The binder, an antibody Fv, covered a mostly helical surface of an HPt domain-containing protein, where a hydrophobic patch lay beside a stretch of acidic and basic side chains.

Target sequence: MSFNKKYDLAQLIDAVGTGDDLKRMLGIFAESTPKILASLNDNYINNNLDGVAESAHKLKATIDILKIAELQVVIRKMDRLPTVIENQDDLPQMINTTNTIMNQVISEIQTTYL

Starting design: VH: EVQLVESGGGLIQPGGSLRLSCAASGLTVSDSDMSWVRQAPGKGLEWVSVILLLGVTFYADSVKGRFTISRDNSKNTLYLQMNSLRAEDTAVYYCARLGGRKSSWGQGTLVTVSS VL: DIQMTQSPSSLSASVGDRVTITCQASQDIGISLNWYQQKPGKAPKLLIYDADVLQTGVPSRFSGSGSGTDFTFTISSLQPEDIATYYCQQSSFYPATFGQGTRLEIK

All structures and binding effects here came from computation, not measurement. Binder residues are marked heavy-chain or light-chain and numbered sequentially along each chain; unmarked residues are the target's. Each variant was built on the working design, the best so far, and its changes were carried forward only where stated.

## Heavy-chain V56L + light-chain G30L

Heavy-chain V56L + light-chain G30L versus the working design was roughly a tie in predicted binding. Heavy-chain L56 stayed against L12 and M25 and traded V16 for I65, while light-chain L30 reached Q72. Losses elsewhere, including the salt bridge from heavy-chain D31 to K58, may have offset the gains.

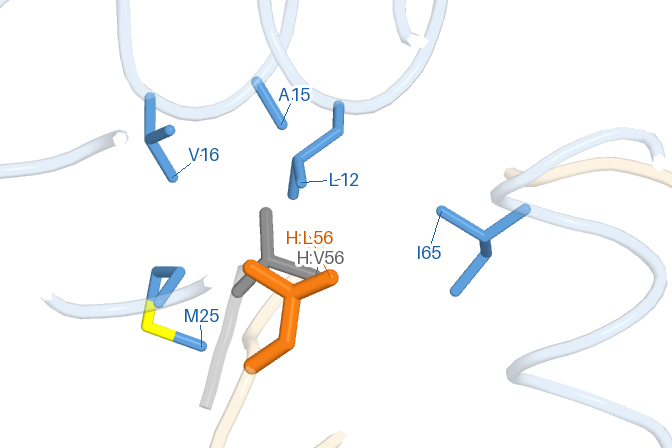
Heavy-chain V56L near L12, V16, M25 and I65, with the old side chain gray, the new one orange and target residues blue. The close-ups each come from a single predicted structure, whose polar contacts are dashed; some don't hold up in repeat predictions, and the text doesn't count them.

## Heavy-chain L52F + K102F

Once heavy-chain L52F + K102F was made, the modelled interaction was undermined. Heavy-chain F52 rested on A61 and I65, where leucine had only grazed I65. Heavy-chain F102 lay against E54 and H57, but E54 lost its salt bridges to heavy-chain K102 and R97. Covering an acid while removing its partners probably carried the cost.

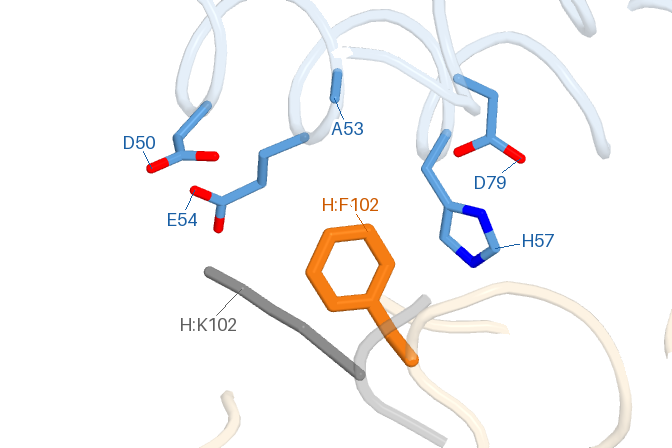
Heavy-chain K102F near E54 and H57.

## Heavy-chain L53K + light-chain D50G

With heavy-chain L53K + light-chain D50G, predicted binding went down sharply. The variant could not be placed reliably, so its contacts were unknown. Heavy-chain L53 had leaned on I36 and K58, and light-chain D50 had paired with R80. Adding positive charge near K58, deleting the salt bridge, or both could have been responsible.

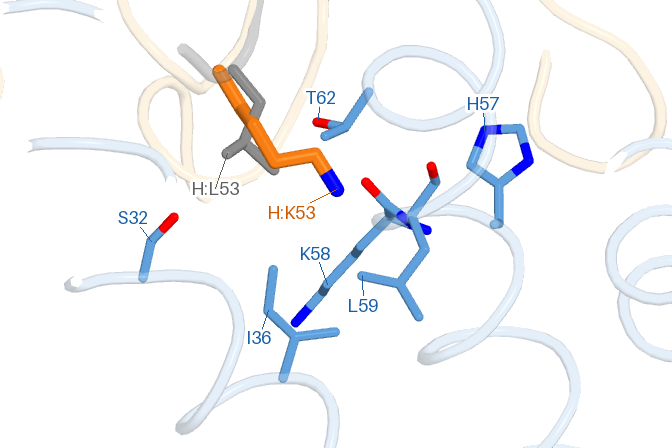
Heavy-chain L53K, overlaid on the working design's pose, near I36 and K58.

## Light-chain F93N

In the light-chain F93N mutant, computed binding was essentially preserved. Neither side chain held a steady contact with the target, which probably left little to gain or lose.

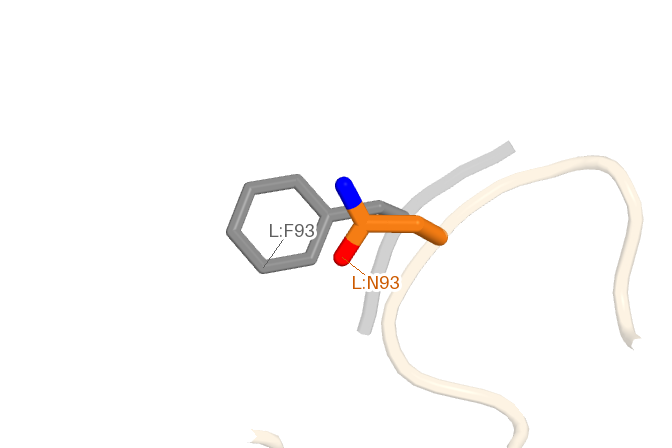
Light-chain F93N, with no target residue close enough to draw.

## Heavy-chain L52F + L53F

The heavy-chain L52F + L53F changes seemed to help predicted binding, and both entered the working design. Heavy-chain F52 again covered A61 and I65, while heavy-chain F53 kept I36 and K58 and added A61. The neighbouring CDR-H2 rings plausibly filled the space over the small alanine better than leucines had, though neither could be credited alone.

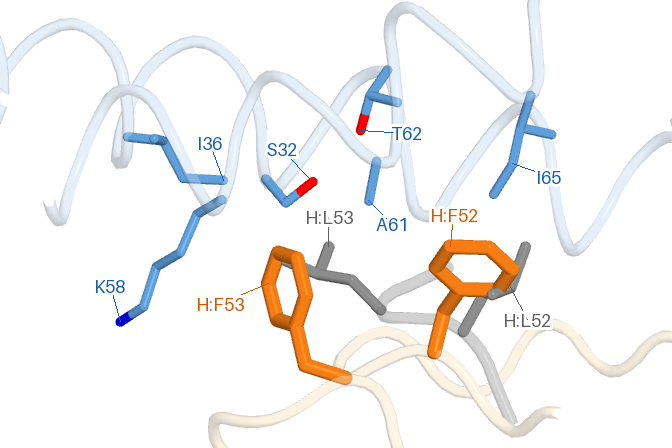
Heavy-chain L52F + L53F near I36, K58, A61 and I65.

## Light-chain F93N revisited

Light-chain F93N versus the new working design gave the predicted advantage to the variant, and it was kept. Phenylalanine now skimmed Q11 and K67, whereas asparagine hydrogen-bonded to K67. The previously neutral change apparently mattered once a polar partner lay within reach.

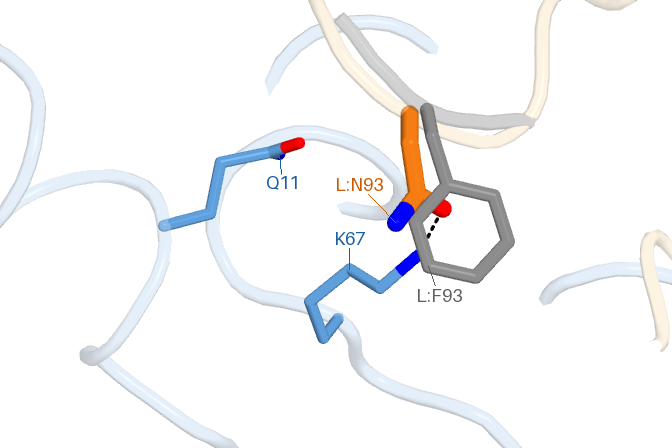
Light-chain F93N near Q11 and K67.

## Heavy-chain F53P + L54D

After heavy-chain F53P + L54D, the modelled interaction remained about as strong. Proline gave up I36 and A61 and only brushed K58. Aspartate lost leucine's contact with F29 but stayed beside I28 and hydrogen-bonded to S32. The binder also shifted and gained a hydrogen bond from heavy-chain D33 to H57, so polar contacts may have compensated for lost packing.

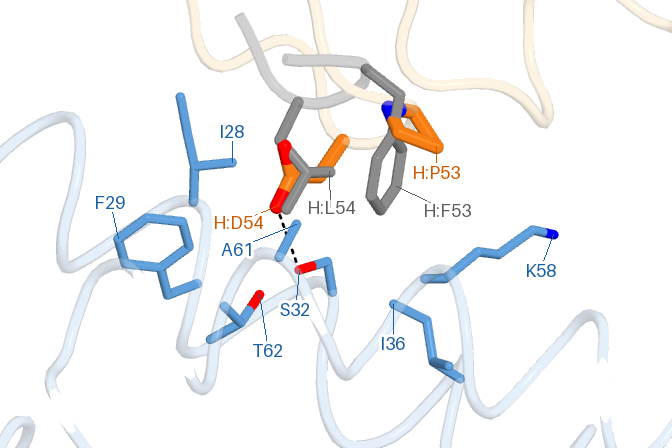
Heavy-chain F53P + L54D near I28, F29, S32 and K58.

## Heavy-chain R101K + light-chain Y94M

With heavy-chain R101K + light-chain Y94M, expected binding more or less stayed put. Lysine hydrogen-bonded to the backbone of D79 and L81 but lacked arginine's salt bridges to E54 and D79. Light-chain M94 retained a backbone hydrogen bond to Q11 and added packing there. New salt bridges elsewhere, to D14 and R80, perhaps balanced the loss.

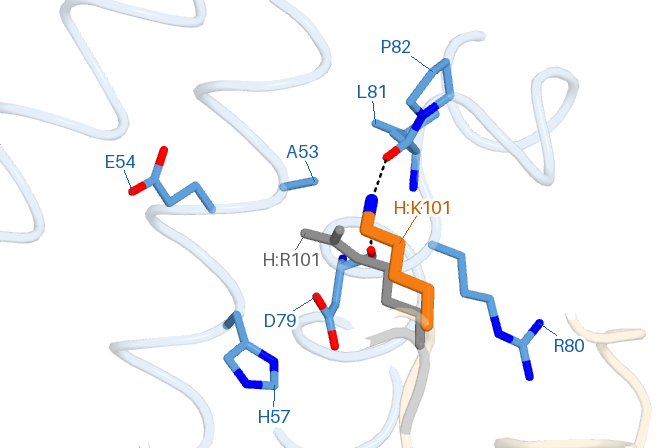
Heavy-chain R101K near E54, D79 and L81.

## Light-chain Y49F

The light-chain Y49F mutant had its predicted binding roughly preserved. Either ring at this framework position sat against R80, suggesting that the hydroxyl contributed little.

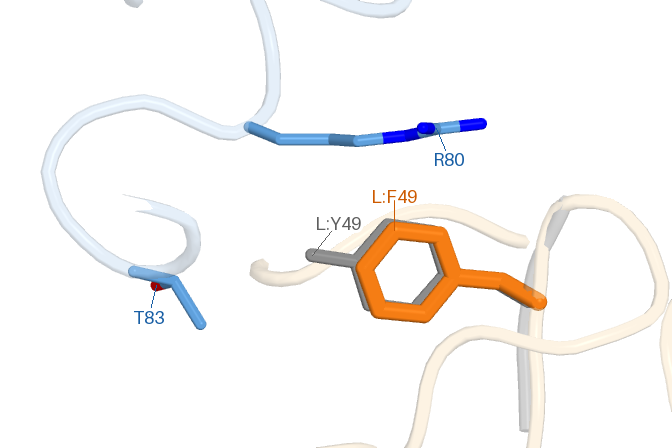
Light-chain Y49F near R80 and T83.

## Heavy-chain F52W

The heavy-chain F52W change seemed to hurt computed binding. Tryptophan kept I65 but exchanged A61 for T62. Heavy-chain L54 came away from I28 and S32, and heavy-chain V56 from F29, as though the larger ring had propped the loop off the hydrophobic patch.

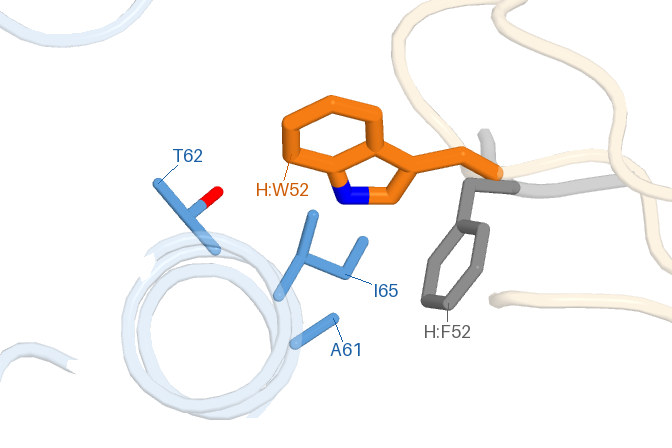
Heavy-chain F52W near A61, T62 and I65.

## Heavy-chain V56H + R101T

Against heavy-chain V56H + R101T, the working design held the predicted advantage. Histidine hydrogen-bonded to the M25 backbone and reached I28, but abandoned valine's contacts with L12 and I65. Threonine merely grazed T83, forfeiting the salt bridges to E54 and D79. Either the added polarity in the patch or the lost charge could have explained the drop.

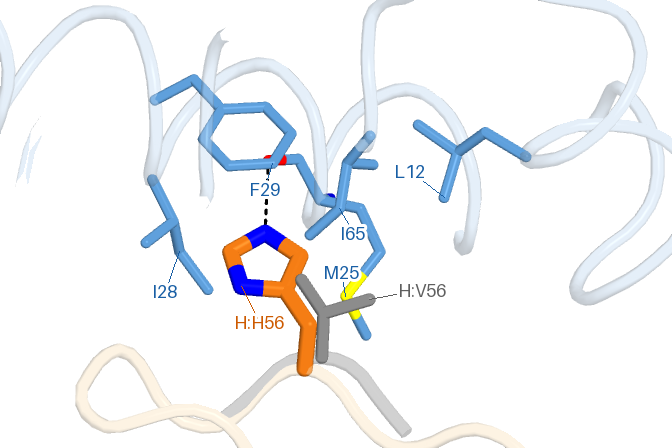
Heavy-chain V56H near L12, M25, I28, F29 and I65.

## Heavy-chain F52S + light-chain Y49F

Once heavy-chain F52S + light-chain Y49F was made, the modelled interaction was severely undermined. Serine lost A61 and scarcely reached I65, and neighbouring loop residues shed contacts with F29, S32 and I65. Light-chain F49 still met R80 and had been neutral alone, which pointed to the missing heavy-chain ring as the cause.

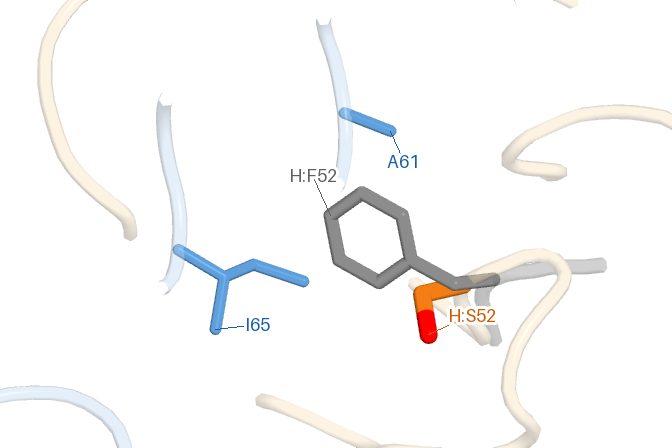
Heavy-chain F52S near A61 and I65.

## Light-chain N93R

With light-chain N93R, predicted binding went down. Arginine lay against K67 without asparagine's hydrogen bond, and repulsion between the positive charges probably added to the loss.

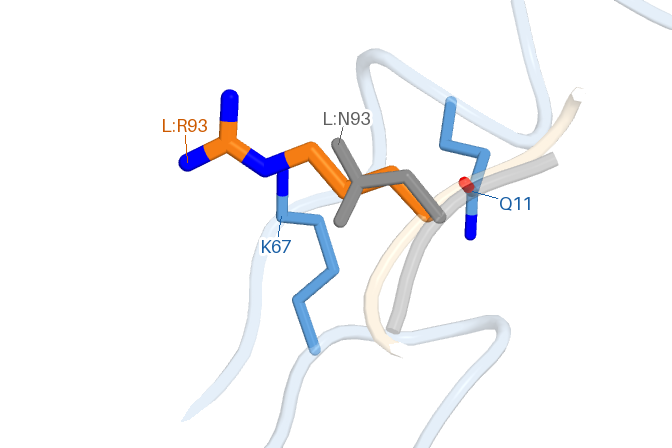
Light-chain N93R near Q11 and K67.

## Light-chain S91D + S92I

In the light-chain S91D + S92I mutant, computed binding was enhanced, and both changes were carried forward. Isoleucine replaced a backbone hydrogen bond to K67 with packing against Q72. Aspartate, like the serine before it, hardly touched D64 and R76. The heavy chain also gained contacts with D14, K60 and D79, so the benefit may have been partly indirect. Neither change was tested alone.

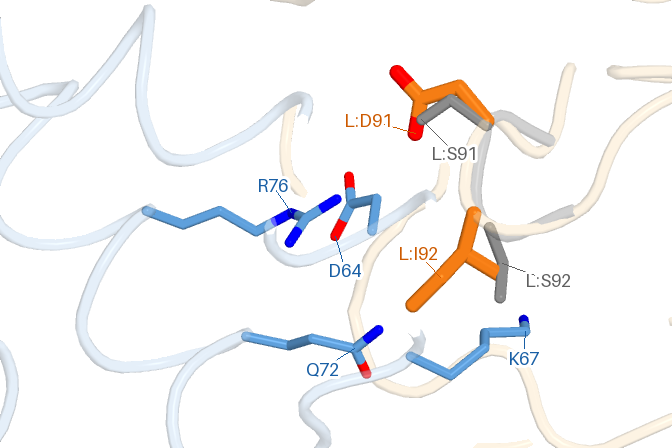
Light-chain S91D + S92I near D64, K67, Q72 and R76.

## Heavy-chain F52S + light-chain Y49W

The heavy-chain F52S + light-chain Y49W changes seemed to hurt predicted binding. Serine again gave up the packing over A61 and I65, and nearby loop contacts fell away. Tryptophan kept R80 and added D79, but light-chain D50 came close to the like-charged D79. Any benefit from the larger ring apparently fell short of replacing heavy-chain F52.

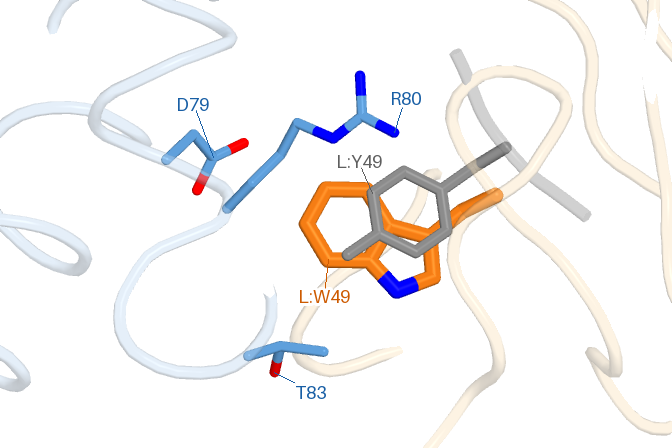
Light-chain Y49W near D79, R80 and T83.

## Heavy-chain G99S

Heavy-chain G99S versus the working design was about even in modelled binding. Serine touched H57 but lost glycine's backbone hydrogen bond to K60, while light-chain Y49 gained a hydrogen bond to T83. These exchanges may have cancelled out.

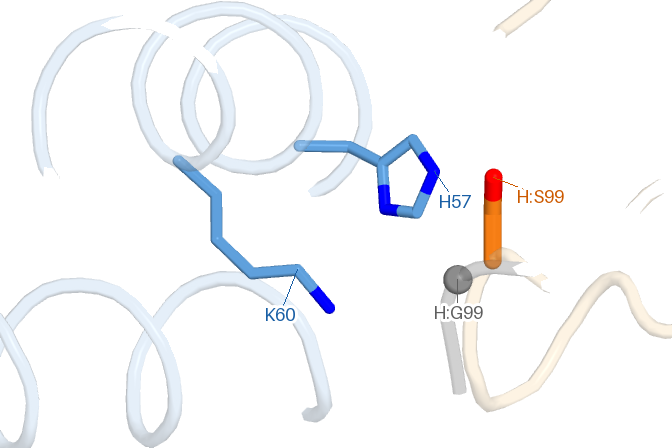
Heavy-chain G99S near H57 and K60.

## The resulting design

The best design combined heavy-chain L52F + L53F with light-chain S91D + S92I + F93N. It was predicted to bind far better than the start, with a confidently modelled interface.

Final sequence: VH: EVQLVESGGGLIQPGGSLRLSCAASGLTVSDSDMSWVRQAPGKGLEWVSVIFFLGVTFYADSVKGRFTISRDNSKNTLYLQMNSLRAEDTAVYYCARLGGRKSSWGQGTLVTVSS VL: DIQMTQSPSSLSASVGDRVTITCQASQDIGISLNWYQQKPGKAPKLLIYDADVLQTGVPSRFSGSGSGTDFTFTISSLQPEDIATYYCQQDINYPATFGQGTRLEIK

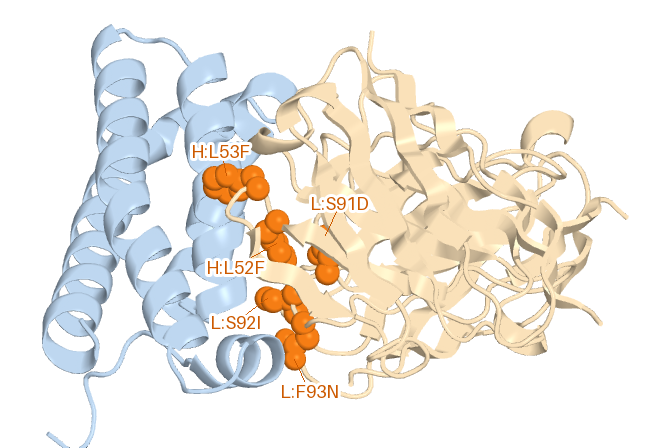
The final complex, with the target pale blue, the binder pale orange and side chains that differ from the start as orange spheres.

## What the predictions favored

The predictions favored a hydrophobic CDR-H2, with heavy-chain F52, F53, L54, V56 and F58 covering the patch around M25, F29, A61 and I65. Heavy-chain position 52 showed the clearest size preference: phenylalanine suited it, while tryptophan appeared too large and serine too small. Heavy-chain positions 53 and 54 were more forgiving, accepting proline and aspartate together in a shifted pose.

Around that patch, the favored design matched charges, with heavy-chain R101 facing E54 and D79, heavy-chain K102 facing E54, and light-chain D50 facing R76 and R80. Light-chain position 49 accepted tyrosine or phenylalanine against R80. CDR-L3 did best with a neutral hydrogen-bonding partner for K67 at light-chain position 93, plus the light-chain D91 and I92 pair.

The predictions argued against positive charge beside K67. Every variant that removed the charge of heavy-chain R101, heavy-chain K102 or light-chain D50 also fared worse, although each carried a second change.